Biochemist: Which surface of the target does the binder cover? We have an archaeal HD/PDEase domain-containing protein and a 63-residue minibinder.

Target: MISAEQALYILSEEGCSPEVIRHSLAVSRKSAEIARKISENGHDVDLELVKVGSILHDIGRSRTHGISHGVEGSRILRGRGLEELANFAERHLGAGITAEEAEKLNIPTKNYLPSSLEEKIVTYTDNLLRGDEVISLEEALEELRRELGPEHPSLKRFREIHEELRGLGGFQ

Starting binder: NNDEEDRKAFVEYVMRILKKASKGKWSDEEARELAEEIVAILKDFYGDFSSMSKNELEKLLNQ

Predicted starting complex, target first:
Amino acid sequence: MISAEQALYILSEEGCSPEVIRHSLAVSRKSAEIARKISENGHDVDLELVKVGSILHDIGRSRTHGISHGVEGSRILRGRGLEELANFAERHLGAGITAEEAEKLNIPTKNYLPSSLEEKIVTYTDNLLRGDEVISLEEALEELRRELGPEHPSLKRFREIHEELRGLGGFQ
Amino acid sequence: NNDEEDRKAFVEYVMRILKKASKGKWSDEEARELAEEIVAILKDFYGDFSSMSKNELEKLLNQ
């Protein structure tokens, strides 16, 4: 797997703005903190994968700031032979996107739900960042509710990821 | 002190990486500010700057 330094180089080389890089670093710092706590609580988690995957999760913002930035980021990373890291880009929007939701959003119809613990940590943490500022769970839920509506399935998915990470000791 | 001199040297390495990677799009001030944040996060991740991190940056500069 590439190093964190190589990931930062790639992020810059693809033309991400300083603001995107700063956001990605903030997500990586918080994700690594959560992963470290889970590891200290006795659970297997790949800390390096969390650090590097989070640095690269928004690389598609070099192409677009719209809903397809996850898909665009995945394309960039797969084109570089970084398939495992590409999952961090395409599975990070909201608390993931089902194939049905993807169809309605006019992105390629497939499942974009985070599946690994590392992917869940990064996706969860991305929702706790407003730019490079960490916000509370309550603030994150309110922003998701406002953006997606109170009945949107992503709210339930986000809460479920929160409870999974809490049960593993991610917030102790 | 040695820690501050090492930190400054690492910031300069990261600045050169960022300017090379961005193909000169960023001003020196923008590159320095971001390099400072990057160095701080790398220190959080790995403690004191390892010879491996320095070696990785040198490889990227020589690409």

Structural biologist: A mostly helical face near the target's N-terminus, including Y9, P18, I21 and L25, with charged residues such as E5, R22 and R29 alongside. All structures and binding effects here are model predictions, not experimental findings. Each trial is compared with the reference, the best design so far.

Biochemist: Would E56L, in the binder's third helix, be worth keeping?

Structural biologist: No, predicted binding declines sharply. E56 only grazes target S3, E5 and Q6, and leucine grazes just E5. The binder shifts, gaining some packing along its second helix, but its A21 loses target Y9 and E13, and its W26 loses target I21. Leucine may be a poor match for this polar patch.

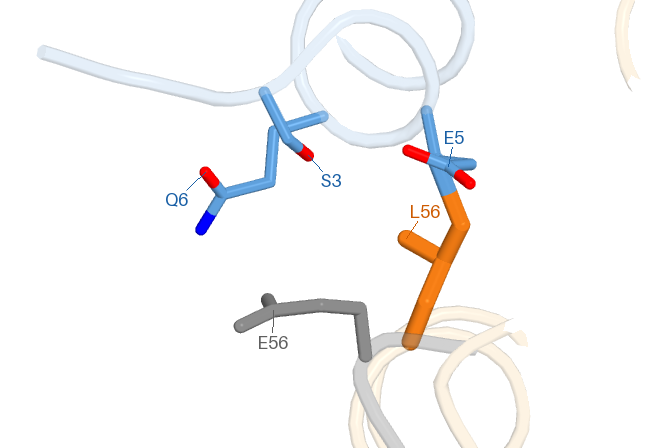
E56L beside target S3, E5 and Q6, with the old side chain gray, the new one orange and target residues blue. Only one of the repeated predictions is pictured each time, with dashes for its possible hydrogen bonds; the text goes by what most predictions agree on, which may be fewer bonds.

Biochemist: Does W26F, in the loop after the first helix, weaken binding?

Structural biologist: No, it is predicted to strengthen it, and becomes the reference. Both rings rest on target P18 and I21, but the smaller, wholly nonpolar phenylalanine may fit them better. Elsewhere, binder Q63 reaches target Y9, and binder E37 is no longer close to the like charge of target D132.

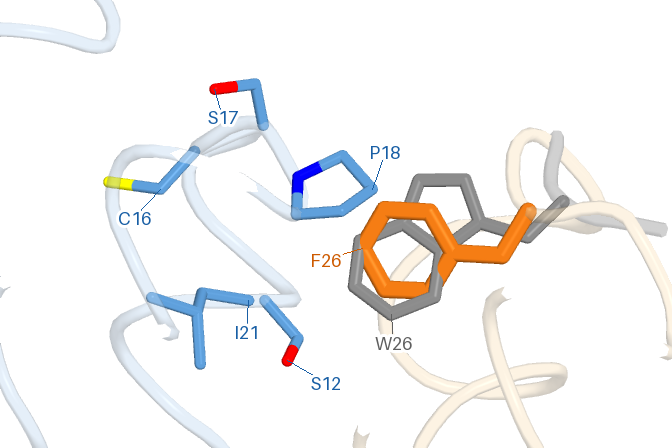
W26F with target S12, C16, S17, P18 and I21.

Biochemist: What about E33D in the second helix? Is it worth it?

Structural biologist: Not for binding; little change is expected. Either acid only brushes target R22, so shortening it probably gives up little. Binder E37 is again near target D132. We keep E33.

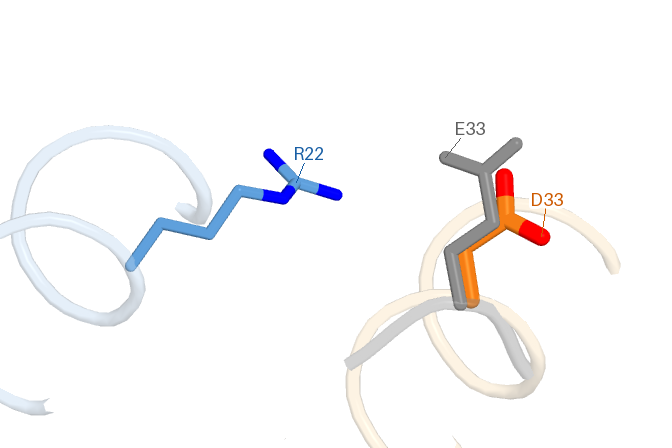
E33D beside target R22.

Biochemist: Would you call A21I, in the first helix, beneficial, detrimental or neutral?

Structural biologist: Strongly detrimental in the prediction. Alanine nestles against target Y9, S12 and E13, while isoleucine keeps only the first two. Farther off, binder F45 loses target R29, and binder Y46 loses target E48. I infer that the branched side chain is too bulky here and disturbs the wider interface.

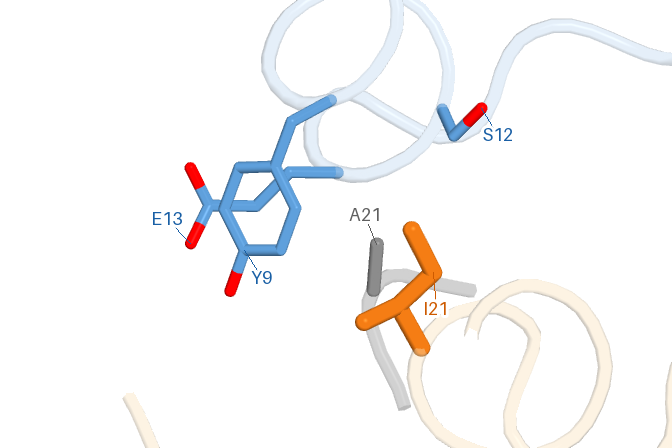
A21I with target Y9, S12 and E13.

Biochemist: How does A21G+I41Q affect the favourability of binding?

Structural biologist: The predicted favourability drops steeply. In the reference, A21 sits against target Y9, S12 and E13, and I41, in the second helix, against L25 and R29. The variant cannot be placed reliably, so its contacts are unknown. Glycine removes a methyl group and can loosen a helix, while glutamine makes a hydrophobic contact polar. Either or both could be responsible.

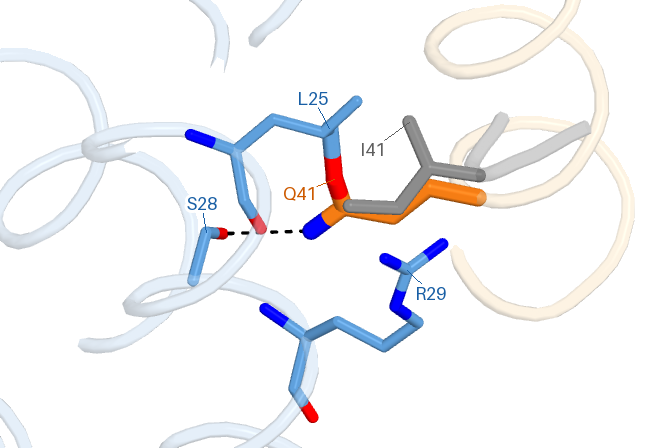
I41Q with target L25, S28 and R29.

Biochemist: If we adopt Y46H, at the end of the second helix, is it worth keeping?

Structural biologist: Yes, predicted binding improves, so this is the new reference. Tyrosine lies against target E48 and hydrogen-bonds to it; histidine bonds to target E5 instead. That pairing may suit the shorter ring well enough to offset some costs: binder I38 loses target L8, and binder E37 and E56 sit near the like charges of target D132 and E5, respectively.

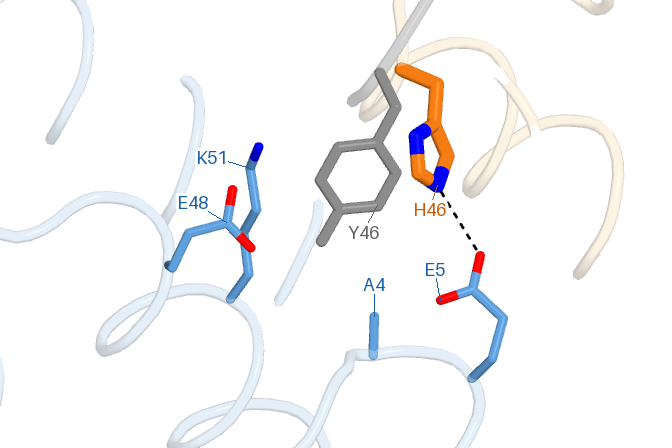
Y46H with target A4, E5, E48 and K51.

Biochemist: Does E36I+D44E, both in the second helix, weaken binding?

Structural biologist: No, modelled binding strengthens, and both edits join the reference. Position 36 has no stable contact with the target before or after, and either acid at 44 forms a salt bridge with target R29. Glutamate may reach more comfortably and generally favours helices more than aspartate, but neither edit can be credited alone.

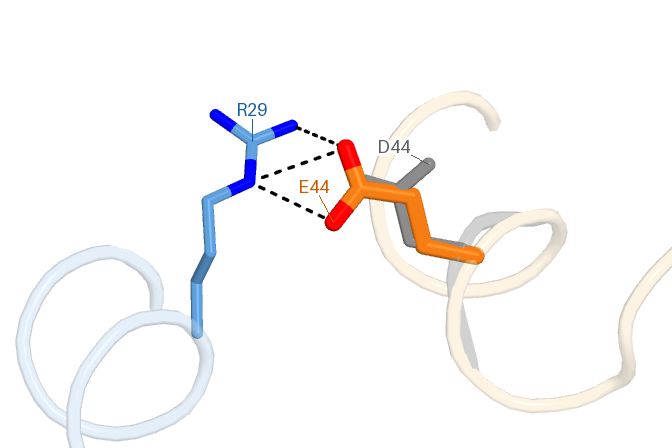
D44E beside target R29.

Biochemist: Is L34D+F45Y, in that same helix, worth making?

Structural biologist: Probably not; binding is predicted to fall a long way. Aspartate keeps leucine's contacts with target P18 and I21 and adds a salt bridge to R22, but binder E37 loses its own bridge to that arginine. F45 lies against target S28, R29, A32 and K51. Tyrosine still rests on the last two and hydrogen-bonds to the first two, but loses the backbone bond to K51. The new polar bonds may not repay the cost of shielding polar groups from water, though the edits cannot be separated.

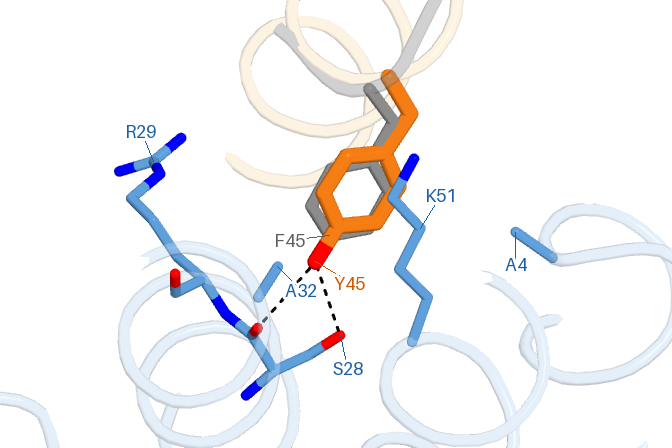
F45Y with target A4, S28, R29, A32 and K51.

Biochemist: Which label fits F49D+S50H, in the loop before the third helix?

Structural biologist: Detrimental, by prediction. Neither position touches the target consistently, before or after. Binder S53 gains a hydrogen bond to target E5, while binder Q63 loses target Y9, among other changes. The contacts don't explain the decline, though the loop might help position the third helix.

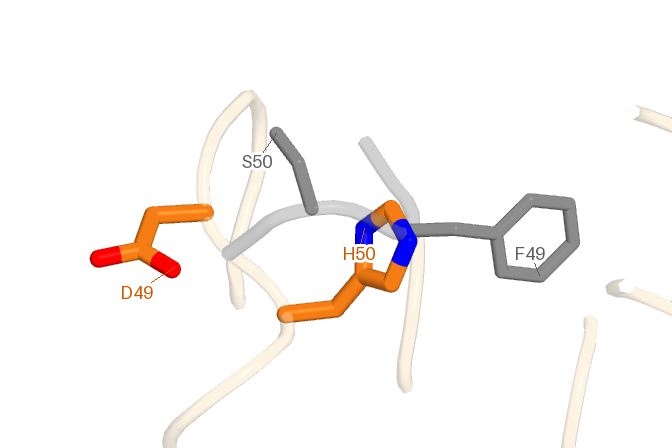
F49D+S50H, with the old binder laid onto the new pose and no target residue close enough to draw.

Biochemist: What happens to the favourability of binding with A9L+N62A?

Structural biologist: It is essentially unaffected in the model. These positions, in the first and third helices, make no lasting target contact in either version, which probably explains the tolerance. The reference stands.

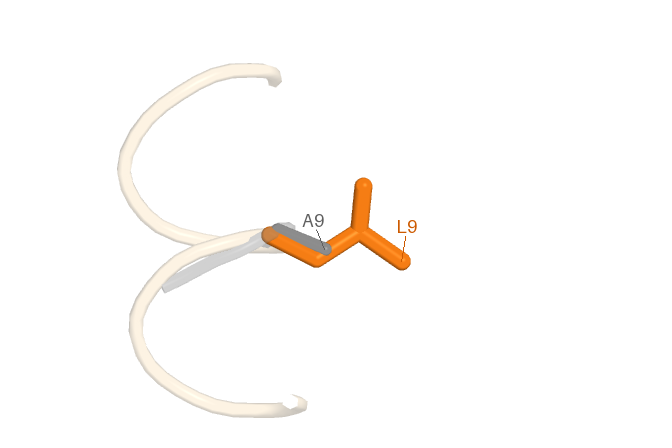
A9L, with no target residue close enough to draw.

Biochemist: Would V14G+E56R be worth adopting?

Structural biologist: Not especially; predicted binding barely changes. Position 14, in the first helix, stays off the target. In this reference, E56 hydrogen-bonds to target S3 but sits near the like-charged E5. Arginine lies against both and forms a salt bridge with E5, while binder A21 loses target E13. Glycine might cancel a benefit by loosening its helix, but this pair cannot establish that.

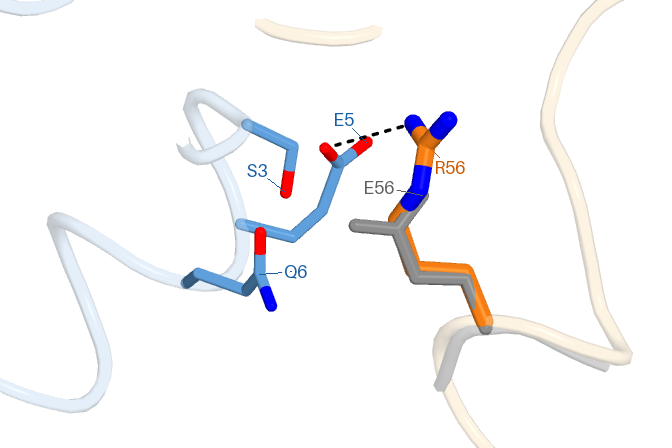
E56R with target S3, E5 and Q6.

Biochemist: Does E30F+L42H, both in the second helix, weaken binding?

Structural biologist: Yes, the model says it does. Phenylalanine extends the contact at 30 from target P18 to I21 and R22, and histidine keeps leucine's contact with target E5 while adding a hydrogen bond. However, the binder shifts: despite other new contacts, its A21 loses target S12 and E13, and its L34 loses target P18. The local gains may come at the expense of the overall fit.

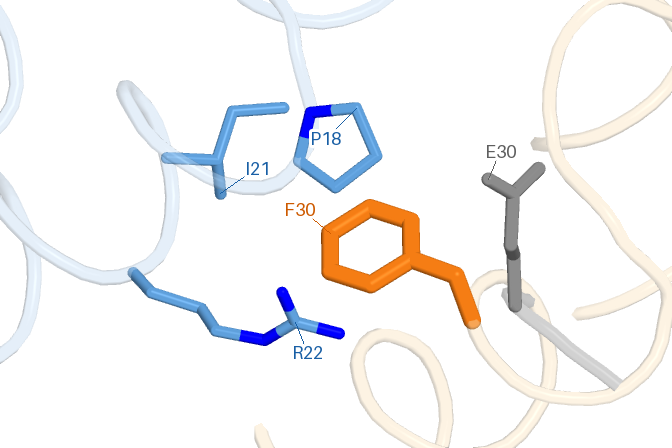
E30F with target P18, I21 and R22.

Biochemist: How about I41V? Is that worthwhile?

Structural biologist: Not for binding, which is expected to stay about level. Valine keeps isoleucine's contact with target L25 but loses R29, against which binder E44 now packs. A slightly smaller hydrophobic side chain seems sufficient. I41 stays.

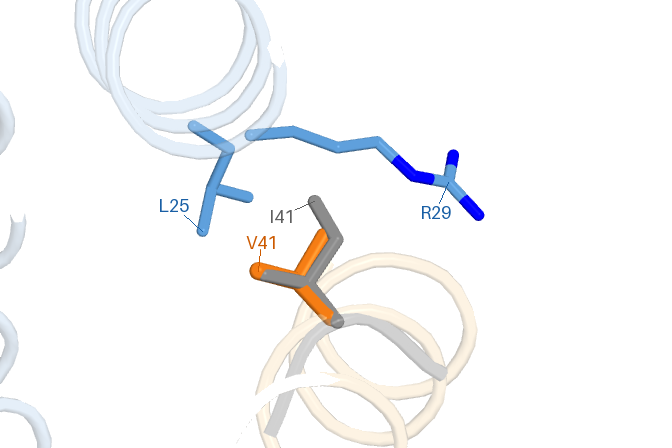
I41V with target L25 and R29.

Biochemist: Is L57F, in the third helix, beneficial, detrimental or neutral?

Structural biologist: Neutral, as modelled. Both side chains lie against target E5, and binder E56 now does too. The ring finds no additional partner, which may be why its bulk adds nothing. We keep leucine.

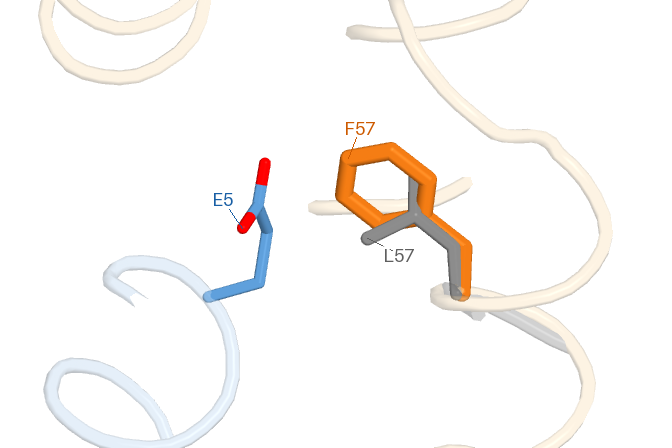
L57F beside target E5.

Biochemist: How does the favourability of binding respond to F10A, in the first helix?

Structural biologist: It goes down in the prediction. Neither residue contacts the target steadily, yet binder Q63 loses target Y9, and binder E56 rearranges against target E5. The effect looks indirect: phenylalanine may support the binder's own fold.

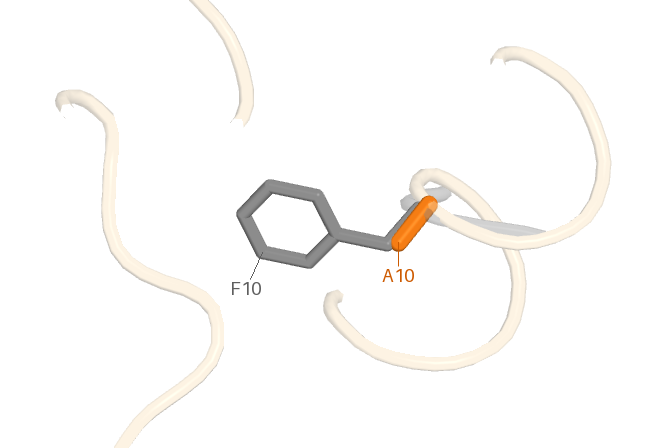
F10A, with no target residue close enough to draw.

Biochemist: Would we want to keep L34F+E56Q?

Structural biologist: No, computed binding declines substantially. Phenylalanine retains leucine's contacts with target P18 and I21 and also reaches R22. Binder E37 stops packing against that arginine, and binder F45 loses target A32. Glutamine keeps the hydrogen bond to target S3 and removes the repulsion with E5. I suspect crowding at 34, but neither edit is tested alone.

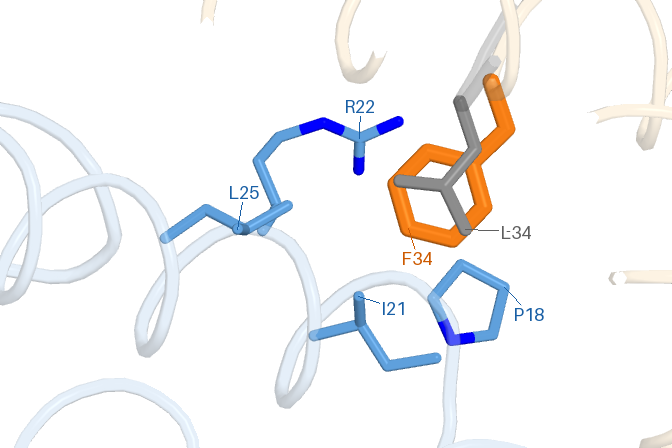
L34F with target P18, I21, R22 and L25.

Biochemist: Does E30L+E37Q weaken binding?

Structural biologist: No, predicted binding looks much the same. Leucine touches target P18 as glutamate does. Glutamine at 37 still lies against target R22, but gives up both the salt bridge and the repulsion with target D132. Those effects may roughly cancel. Neither edit is carried forward.

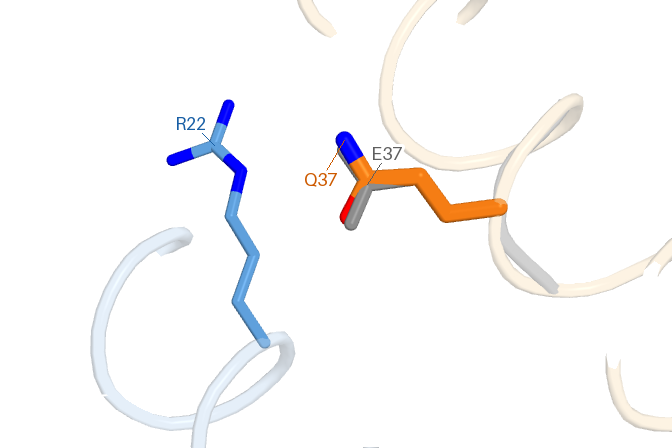
E37Q beside target R22.

Biochemist: Which design comes out best overall?

Structural biologist: The one carrying W26F+E36I+D44E+Y46H. It is predicted to bind far better than the start, with a confidently modelled interface.

Final binder: NNDEEDRKAFVEYVMRILKKASKGKFSDEEARELAIEIVAILKEFHGDFSSMSKNELEKLLNQ

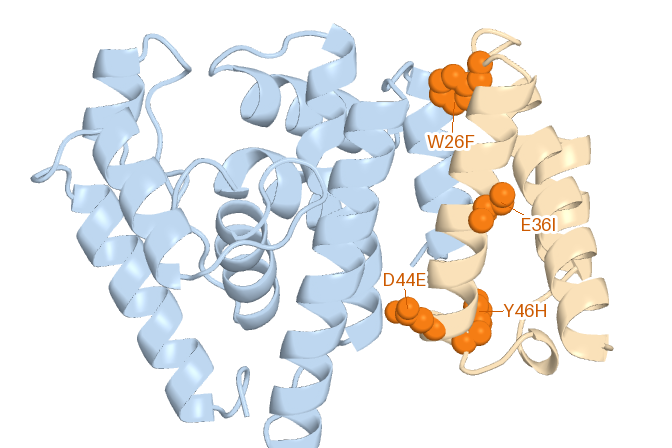
The final complex, with the target pale blue, the binder pale orange and side chains that differ from the start as orange spheres.

Biochemist: So what does this target want from a binder?

Structural biologist: The predictions favour closely fitting nonpolar side chains. Binder F26 and L34 cover target P18 and I21, with phenylalanine preferred to tryptophan at 26. Binder I38 and I41 cover target L25, and valine also serves at 41. Binder F45 lies against target S28, R29, A32 and K51. Around target Y9 sit binder I17, L60, Q63 and A21, where alanine fares much better than isoleucine.

Among polar contacts, they favour histidine at 46 facing target E5, and retain an acid at 44 facing target R29. Binder E37's salt bridge to target R22 appears dispensable, and extra salt bridges bring no assured gain.

They argue against bulk at 21, leucine at 56, and stripping away F10 even though it lies off the interface. Changing L34, making 41 or 45 more polar, and altering the loop at 49 and 50 also look risky, though that evidence comes only from paired edits.